The starting design is a nanobody that sits against a thioredoxin-dependent peroxiredoxin, using both its CDR loops and one face of its framework.

Target sequence: MSELKIGDPAPDFNLAADGGRTIKLSDCRGKAVVVYFYPKDDTPGCTTEAQSFSALKPEFDALGVRIIGISPDTAAKHDRFKAKHGLAVDLAADTDSATCAAYGVWAEKSMYGKTYMGVERSTFLIKADGTIAQIWRKVKVPGHAEAILEAARGL

Starting nanobody: EVQLLESGGGEVQPGGSLRLSCAASGFTVGLSIMSWYRQAPGKQREWVSVIERDGSIDYAESVKGRFTISRDNAKNTLYLQMSSLRAEDTAVYYCTSELRDLLVPGTSYVYWGQGTLVTVKP

This is the structural model for those sequences.
């Protein structure tokens, strides 16, 4: 399958999330949505990324833009992660990795000579009509949330 | 049809104990992720505890050491044993289950009970 492109419909999802909620992307029509994919709760890079988005959440709220973080962790693990670090962003649980695969971010990784499947850190800016406005792949965390906020202002 | 019915709430003095029960039907408690949440008046809902499918247990820091989550697979029931109760534990307590849709990839649901009120007198 070809990679998602700007202008494509963002693949829908219907995932359990922190707070005992369910998040369905198609329910977010009328608002732009930032969907960011990260490998694993409570690791240094993923924690910094979630904290950065949480710090900017009031500015995203002022634009009417929703922020959803997605990883393969369970919703219960998201609850613990959110409580431990005081995070303000919604975290959805892609426990069968099907949403990650649909977005093209579920990839083979190699570490110390072992291979495993994991999330390639990526962010999608989705317009109010559900189409993809911008894509960031292989994200490096420093400055990223600020770059996303600036892109969201340009919608 | 998935149903969760909480019971065991009531009024208690500070330092007291209560045991909450959550009777489940339409799915197997022992094969599910089961959690407790609570919501105090005028506050956001907060996570309290979880028991994972594999039996792993975790607690919110505010209740660790005072609350114990457990399940009885023969009765298909989840429990929350609460002890050393404090005024800040006053809330409606909700049982939840997280179930993955095995037919539609990337789809899961969280089911909620109606809640049981716990009041710890000042």
């Amino acid at each position: 399958m070809s990679e998602l492109k700007i202008g494509d419909p963002a693949p829908d999802f219907n995932l359990a999330a922190d707070g005992g909620r369910t998040i369905k992307l198609s329910d977010c029509r009328g608002k732009a949505v930032v969907v960011y994919f990260y490998p694993k709760d409570d690791t240094p890079g993923c924690t910094t990324e979630a904290q950065s988005f949480s710090a900017l959440k009031p500015e995203f709220d002022a634009l009417g833009v929703r922020i959803i973080g997605i990883s393969p962790d369970t919703a219960a693990k998201h609850d613990r992660f959110k409580a431990k670090h005081g995070l303000a962003v919604d975290l959805a649980a892609d426990t069968d990795s099907a949403t990650c695969a649909a977005y093209g971010v579920w990839a083979e990784k190699s570490m110390y000579g072992k291979t495993y499947m994991g999330v390639e850190r990526s962010t999608f800016l989705i317009k109010a009509d559900g189409t993809i406005a911008q894509i960031w792949r292989k994200v490096k965390v420093p400055g990223h949330a600020e770059a996303i906020l600036e892109a969201a202002r340009g919608l | 049809e998935v149903q969760l019915l909480e019971s065991g709430g009531g009024e208690v003095q500070p330092g007291g104990s209560l045991r909450l029960s959550c009777a489940a039907s339409g799915f197997t408690v022992g094969l599910s992720i089961m959690s407790w949440y609570r919501q105090a008046p005028g506050k956001q809902r907060e996570w309290v505890s979880v028991i994972e499918r594999d039996g792993s247990i975790d607690y919110a820091e505010s209740v660790k050491g005072r609350f114990t989550i457990s399940r009885d697979n023969a009765k298909n029931t989840l429990y929350l044993q609460m002890s050393s109760l404090r005024a800040e534990d006053t809330a409606v307590y909700y049982c939840t289950s997280e179930l993955r849709d095995l037919l539609v990839p990337g789809t899961s649901y969280v089911y909620w009970g109606q809640g049981t009120l716990v009041t710890v007198k000042p």

All structures and binding outcomes here are computed predictions, not measurements. Residues are numbered sequentially along each chain, without an antibody numbering scheme.

On one side, the binder's Trp47, Val50 and Asp58 meet the target helix carrying Ala76, Asp79 and Arg80. Framework residues Tyr37 and Trp112 rest against the target's Gly20. On the other side, CDR3 runs past the target's strand residues Asn14 and Ala16 and reaches a loop at Asp96. Each step modifies the best design so far.

Step 1 changes the binder's Ser108 to Leu and Tyr109 to Asn. The serine hydrogen bonds to the target backbone at Asn14 and Ala16, while the tyrosine only grazes Asn14 and Thr22. Predicted affinity decreases sharply, and the variant has no reliable placement. Leucine lacks the hydroxyl that holds Ala16, which may matter in this setting, but the two substitutions cannot be separated.

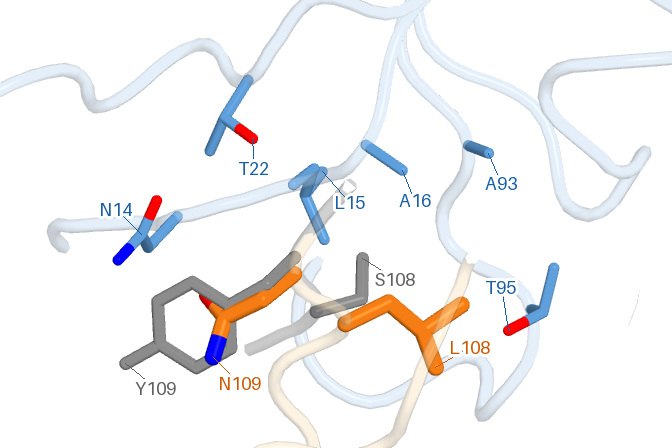
Ser108 to Leu and Tyr109 to Asn on the earlier pose near target Asn14, Ala16 and Thr22, with old side chains gray, new ones orange and target residues blue. Each close-up shows one of several predicted models, with close polar atoms joined by dashes; the text follows the consensus of the predictions, so the two can differ.

Step 2 makes Asp58 to Leu and Gly106 to Ala. The aspartate forms a salt bridge with the target's Arg80, and the glycine backbone bonds to Asn14 and Asp96. The variant comes out about level in the prediction and is not kept. Leu58 still touches Arg80, without the charge pair. Ala106 retains its backbone bonds and adds packing against the target's Phe13, Ala98 and Thr99, while binder Ser108 loses its bond to Ala16. Gains and losses may cancel.

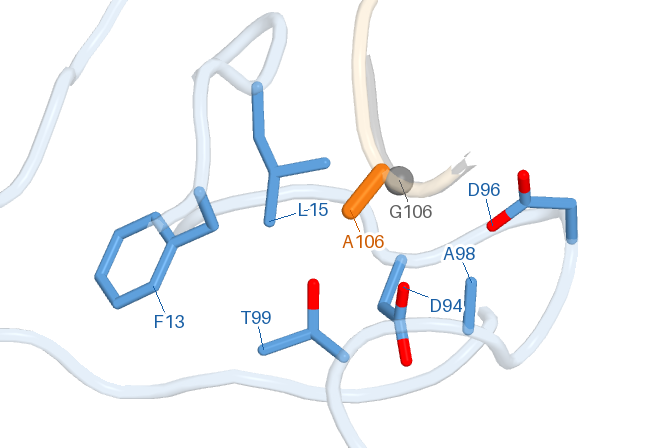
Gly106 to Ala beside target Phe13, Asp96, Ala98 and Thr99.

Step 3 combines Val50 to Met, Gly106 to Ser and Val110 to Glu. Val50 lies against the target's Ala76, Gly106 bonds to Asn14 and Asp96, and Val110 covers Ala16 and Gly20. This design is predicted to bind far worse, and its position becomes uncertain. Putting a charge against a small nonpolar patch is one plausible cause.

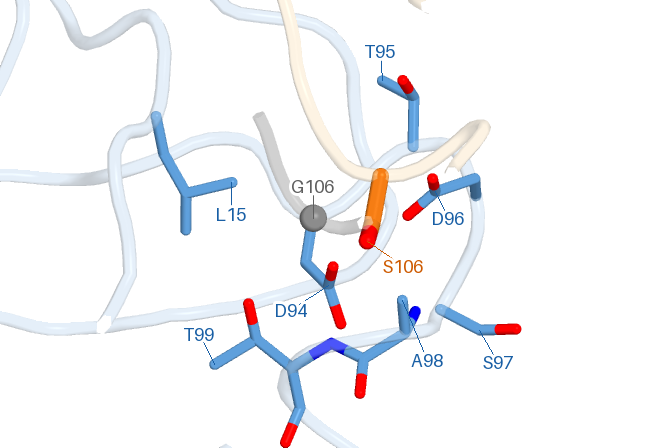
Gly106 to Ser on the earlier pose, near target Leu15, Asp96 and Thr99.

In step 4 the substitutions are Arg100 to Ser and Gly106 to Tyr. Both original residues contact the target's Asp96, the arginine by packing and the glycine through its backbone. The variant falls far behind in the prediction, with no dependable pose. A site that accepts alanine may lack room for an aromatic ring, though losing the arginine could also contribute.

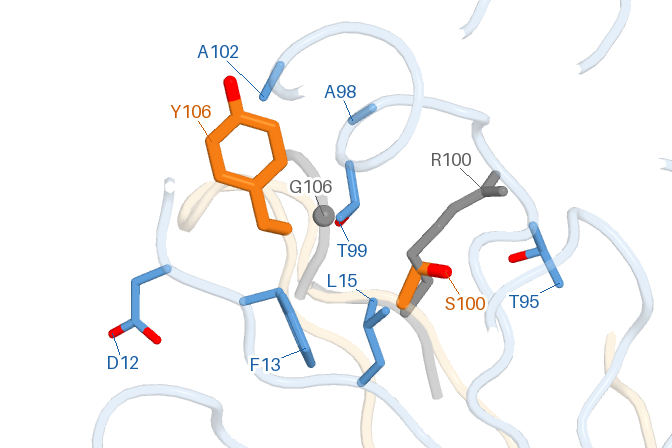
Gly106 to Tyr and Arg100 to Ser, with target Phe13, Leu15 and Ala98.

Step 5 tries Ile33 to Val, Pro105 to Ala and Thr107 to Asp. Ile33 rests on the target's Thr74, Pro105 brushes Asp96 and Ala98, and Thr107 leans on Asn14. Predicted affinity decreases, and no clear arrangement emerges. Trimming nonpolar side chains may cost packing, and the new carboxylate may be unwelcome near the target's acidic loop.

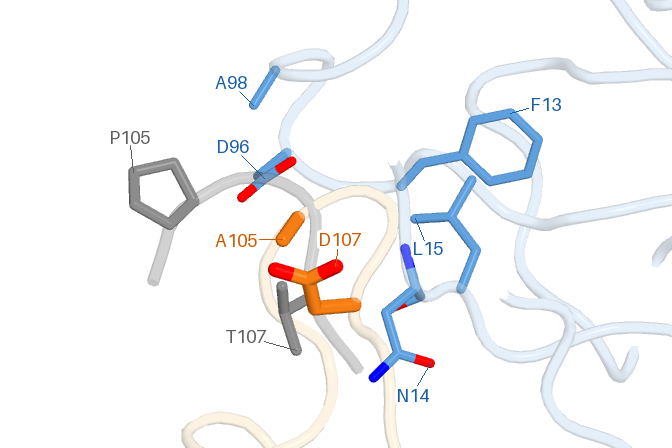
Thr107 to Asp and Pro105 to Ala on the earlier pose, near target Asn14, Asp96 and Ala98.

Step 6 changes Asp58 to Gln and Pro105 to Arg, replacing the partner of the target's Arg80 and a light contact with Asp96 and Ala98. Predicted affinity is essentially unchanged, so the starting design stays. Gln58 keeps the packing without the salt bridge, and Arg105 bonds to the Asp96 backbone and lies against Ala98. The binder's Glu98 gains contact with Thr74 and Ala75, but Gly106 releases Asn14. This again looks like an even trade.

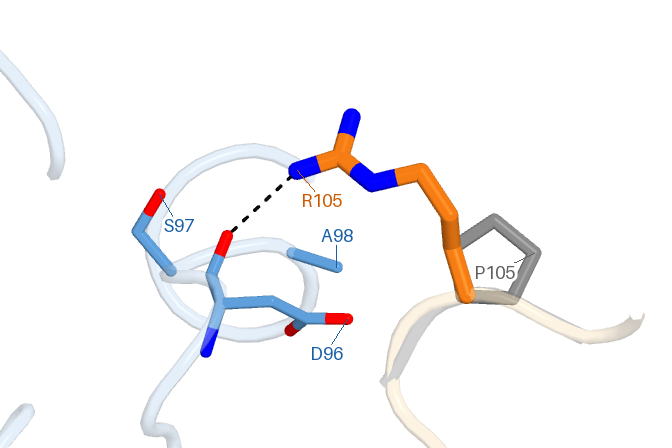
Pro105 to Arg beside target Asp96, Ser97 and Ala98.

Step 7 introduces Leu31 to Ser, Val104 to Arg and Tyr109 to Arg. The first two positions make no lasting target contact, and Tyr109 skims Asn14 and Thr22. The variant is predicted to bind better, and all three substitutions are carried forward. Ser31 and Arg104 remain off the target, and Arg109 only brushes Ala16 and Thr22. Elsewhere, the binder's Glu52 gains a salt bridge with Arg80, Glu98 engages Thr74 and the Ala75 backbone, and Gly106 loses its bond to Asn14. The benefit may be indirect, since the new side chains' own contacts do not explain it.

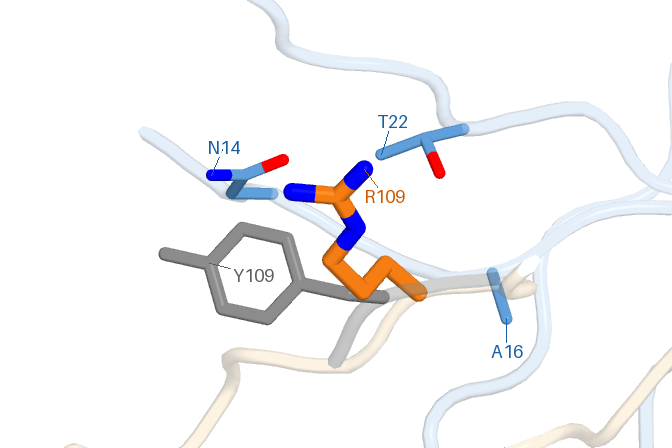
Tyr109 to Arg near target Asn14, Ala16 and Thr22.

Step 8 makes Asp58 to Pro and Ser108 to Gly. Asp58 pairs with the target's Arg80, and Ser108 now bonds backbone to backbone with both Asn14 and Ala16. The result is far inferior by the score and cannot be placed with confidence. Proline restricts a backbone and glycine loosens it, so either could disturb its side of the interface.

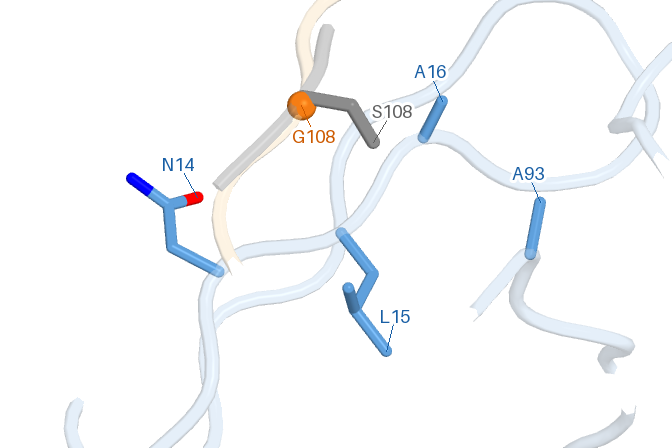
Ser108 to Gly beside target Asn14, Leu15 and Ala16.

Step 9 brings together Asp58 to Tyr, Glu98 to Met and Pro105 to Lys. Asp58 holds the target's Arg80, and Pro105 grazes Asp96 and Ala98. Glu98 touches Ala16, Thr74 and Ala75 and bonds to the backbone of Ala75 and Ala76. This variant comes out behind in the prediction. Met98 retains only packing on Ala75, Tyr58 meets Arg80 without a salt bridge, and Lys105 stays peripheral. Binder Ser108 also loses a backbone bond to Ala16. A carboxylate suits the exposed amide groups at the start of a helix, so losing Glu98 is a likely cost.

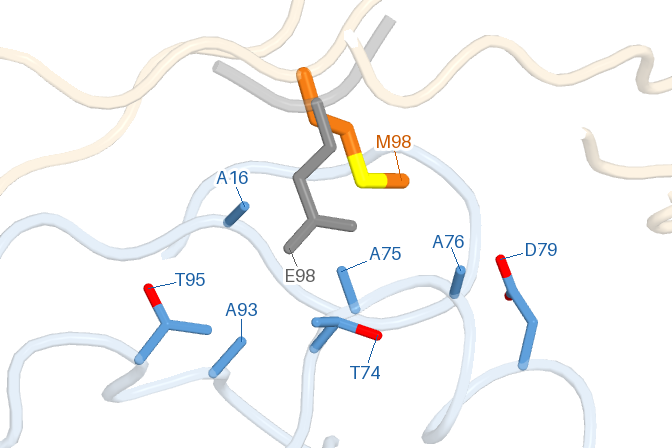
Glu98 to Met near target Thr74, Ala75 and Ala76.

Step 10 tests Asp58 to Leu, Arg109 to Ser and Val110 to Gln. The old residues respectively pair with the target's Arg80, skim Ala16 and Thr22, and cover Ala16 and Gly20. Predicted affinity decreases greatly, leaving no trustworthy pose. Because Leu58 is tolerated in step 2, suspicion falls on the CDR3 changes, which again put a polar group at position 110.

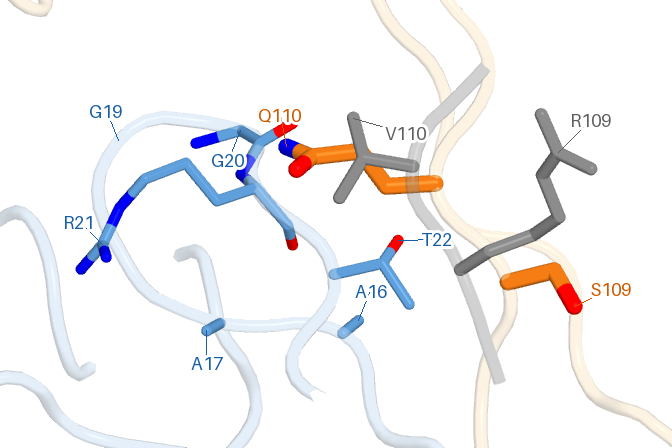
Val110 to Gln and Arg109 to Ser on the earlier pose, near target Ala16, Gly20 and Thr22.

Step 11 changes Leu102 to Arg and Thr107 to Tyr. The leucine has no stable target contact, and the threonine rests on the target's Asn14. Predicted affinity increases, making this the best design so far. Arg102 stays clear of the target, Tyr107 lies against Asn14, and the binder's Ser108 backbone gains a bond to that same asparagine. The broader ring may steady this stretch of CDR3, although its effect is not isolated.

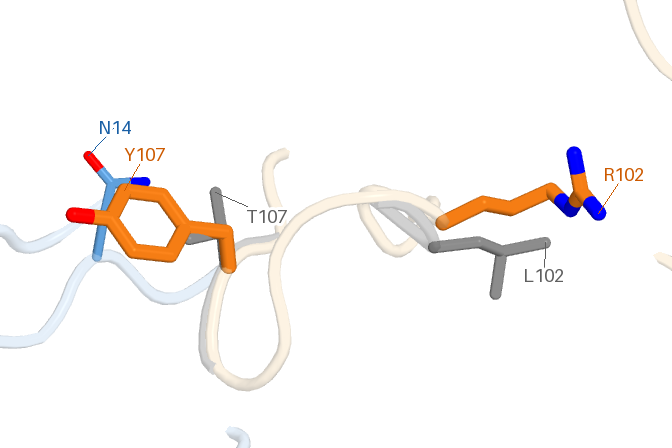
Thr107 to Tyr and Leu102 to Arg, with target Asn14.

Step 12 makes Glu98 to Ser and Ser108 to His. Both old residues bond to the target backbone, Glu98 at Ala75 and Ala76, and Ser108 at Asn14 and Ala16. The design is predicted to bind much worse, and its docking is unresolved. Serine is probably too short to reach the helix, and histidine may crowd the strand.

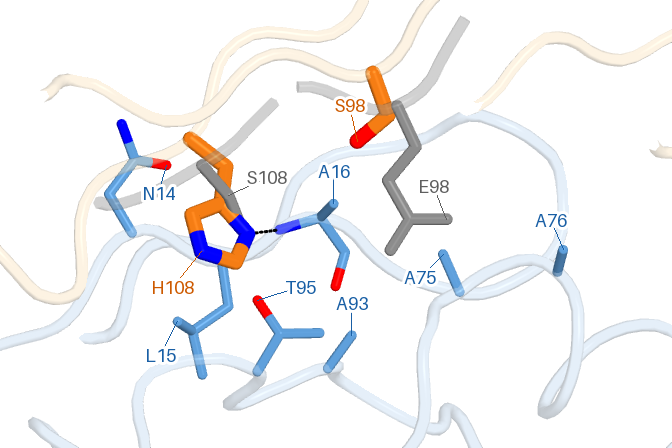
Ser108 to His and Glu98 to Ser, with target Asn14, Ala16, Ala75 and Ala76.

Step 13 pairs Leu103 to Asp with Ser108 to Leu. Leu103 makes no consistent target contact, while Ser108 still holds the target's Asn14 and Ala16. The variant comes out far ahead in the prediction, and both substitutions are kept. The pose shifts: Leu108 now lies against the target's Thr95 and bonds to it through its own backbone, while Asp103 has no steady partner. The binder's Arg104 gains a salt bridge with Asp96, Arg45 bonds to the Gly20 backbone, and Ser56 bonds to Arg80. In exchange, Tyr37 loses its bond to Gly20, Glu98 leaves Ala16, and Arg100 leaves Asp96.

Recall that the same leucine is part of a large predicted loss in step 1. Both its companion substitution and the surrounding loop now differ, and Arg104 and Tyr107 may support an arrangement that was unavailable then. A substitution has to be judged in context.

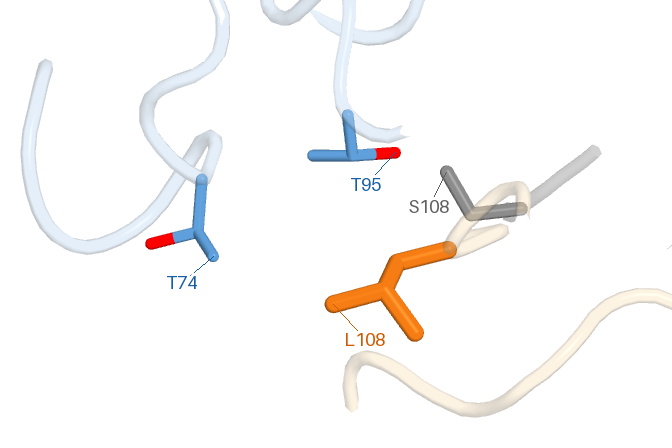
Ser108 to Leu near target Thr74 and Thr95, with the old binder laid onto the new pose.

Step 14 tries Glu98 to Ile and Val110 to Arg. Glu98 still bonds to the target backbone at Ala75 and Ala76, whereas Val110 now only grazes Ala16. Predicted affinity decreases steeply, and the complex is poorly defined. Isoleucine cannot accept those hydrogen bonds, a likely penalty, and a long charged residue may fit badly at position 110.

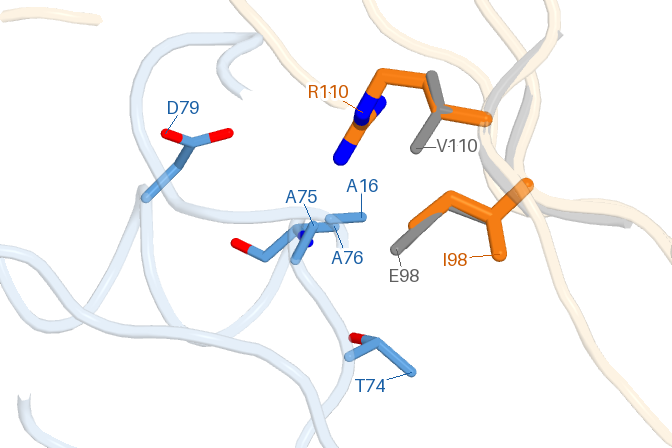
Glu98 to Ile and Val110 to Arg on the earlier pose, near target Ala16, Ala75 and Ala76.

Step 15 changes Asp58 to Lys and Tyr107 to Asp. Asp58 pairs with the target's Arg80, while Tyr107 now lies against Leu15 and Asp96 and bonds to the Ala16 backbone. By the score this variant is far inferior, and it finds no convincing placement. Repulsion is a reasonable explanation, since lysine would face Arg80 and aspartate would face Asp96.

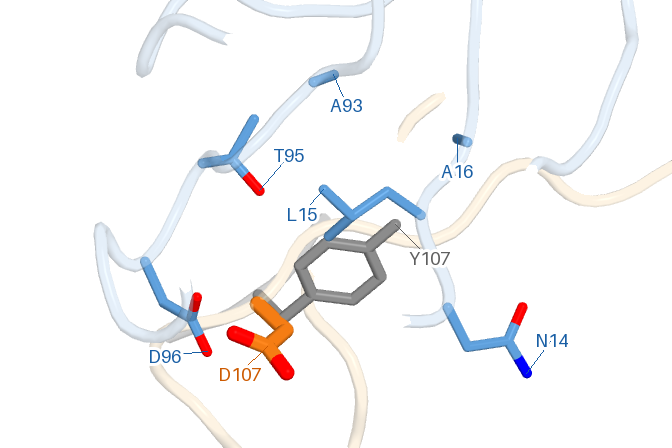
Tyr107 to Asp on the earlier pose, near target Leu15, Ala16 and Asp96.

Step 16 combines Asp58 to Asn, Pro105 to Lys and Tyr107 to Arg. Asp58 holds the target's Arg80, Pro105 now lacks a regular contact, and Tyr107 spans Leu15, Ala16 and Asp96. The design is predicted to bind far worse. Asn58 touches Arg80 without a salt bridge, Lys105 stays off the target, and Arg107 only bonds to the Asn14 backbone. The binder's Val50 and Ser56 lose Arg80, and Trp112 replaces Arg45 in bonding to Gly20. Since neutral residues at position 58 are tolerated in steps 2 and 6, losing the tyrosine may be the larger cost, though those steps precede the pose shift.

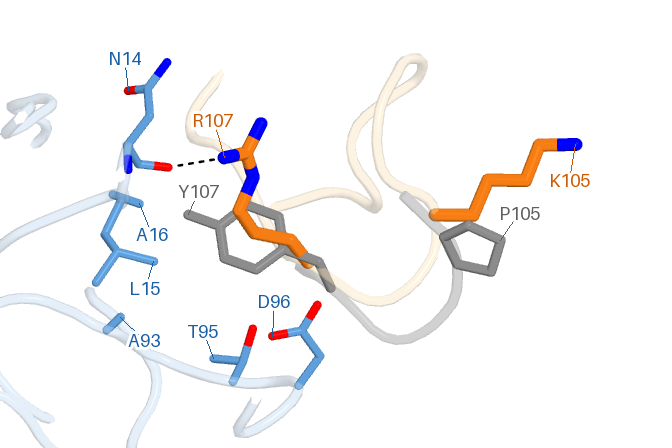
Tyr107 to Arg and Pro105 to Lys, with target Asn14, Leu15, Ala16 and Asp96.

The best design overall comes from step 13 and is predicted to bind far better than the start, with a confidently modelled interface. It carries Leu31 to Ser, Leu102 to Arg, Leu103 to Asp, Val104 to Arg, Thr107 to Tyr, Ser108 to Leu and Tyr109 to Arg.

Final nanobody: EVQLLESGGGEVQPGGSLRLSCAASGFTVGSSIMSWYRQAPGKQREWVSVIERDGSIDYAESVKGRFTISRDNAKNTLYLQMSSLRAEDTAVYYCTSELRDRDRPGYLRVYWGQGTLVTVKP

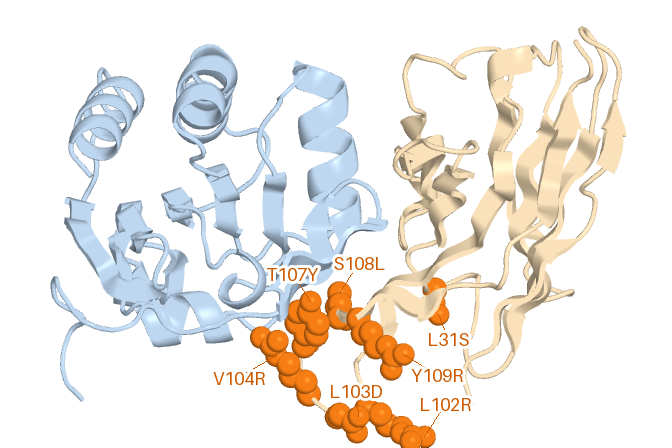
The final complex, with the target pale blue, the binder pale orange and side chains that differ from the start as orange spheres.

Along the target helix, the predictions favor acidic binder residues: Glu52 and Asp58 around Arg80, supported by Ser56 and Val50, and Glu98 at the backbone of Ala75 and Ala76. The binder's aromatic Tyr37, Trp47 and Trp112, never varied here, cover the surface from Gly19 and Gly20 to Asp79 and Ala83, while Ile33 rests on Thr74. In CDR3, the favored combination is a positive Arg104 facing the target's Asp94 and Asp96, an aromatic Tyr107 that packs against Leu15 and bonds to Ala16, and, in this loop context, a nonpolar Leu108 on Thr95.

The predictions disfavor variants that replace Glu98, put polar or charged residues in place of Val110, strip the ring from Tyr107, or set like charges against the target's Arg80 or Asp96. Because every step changes several residues, each of these preferences is an inference from combinations.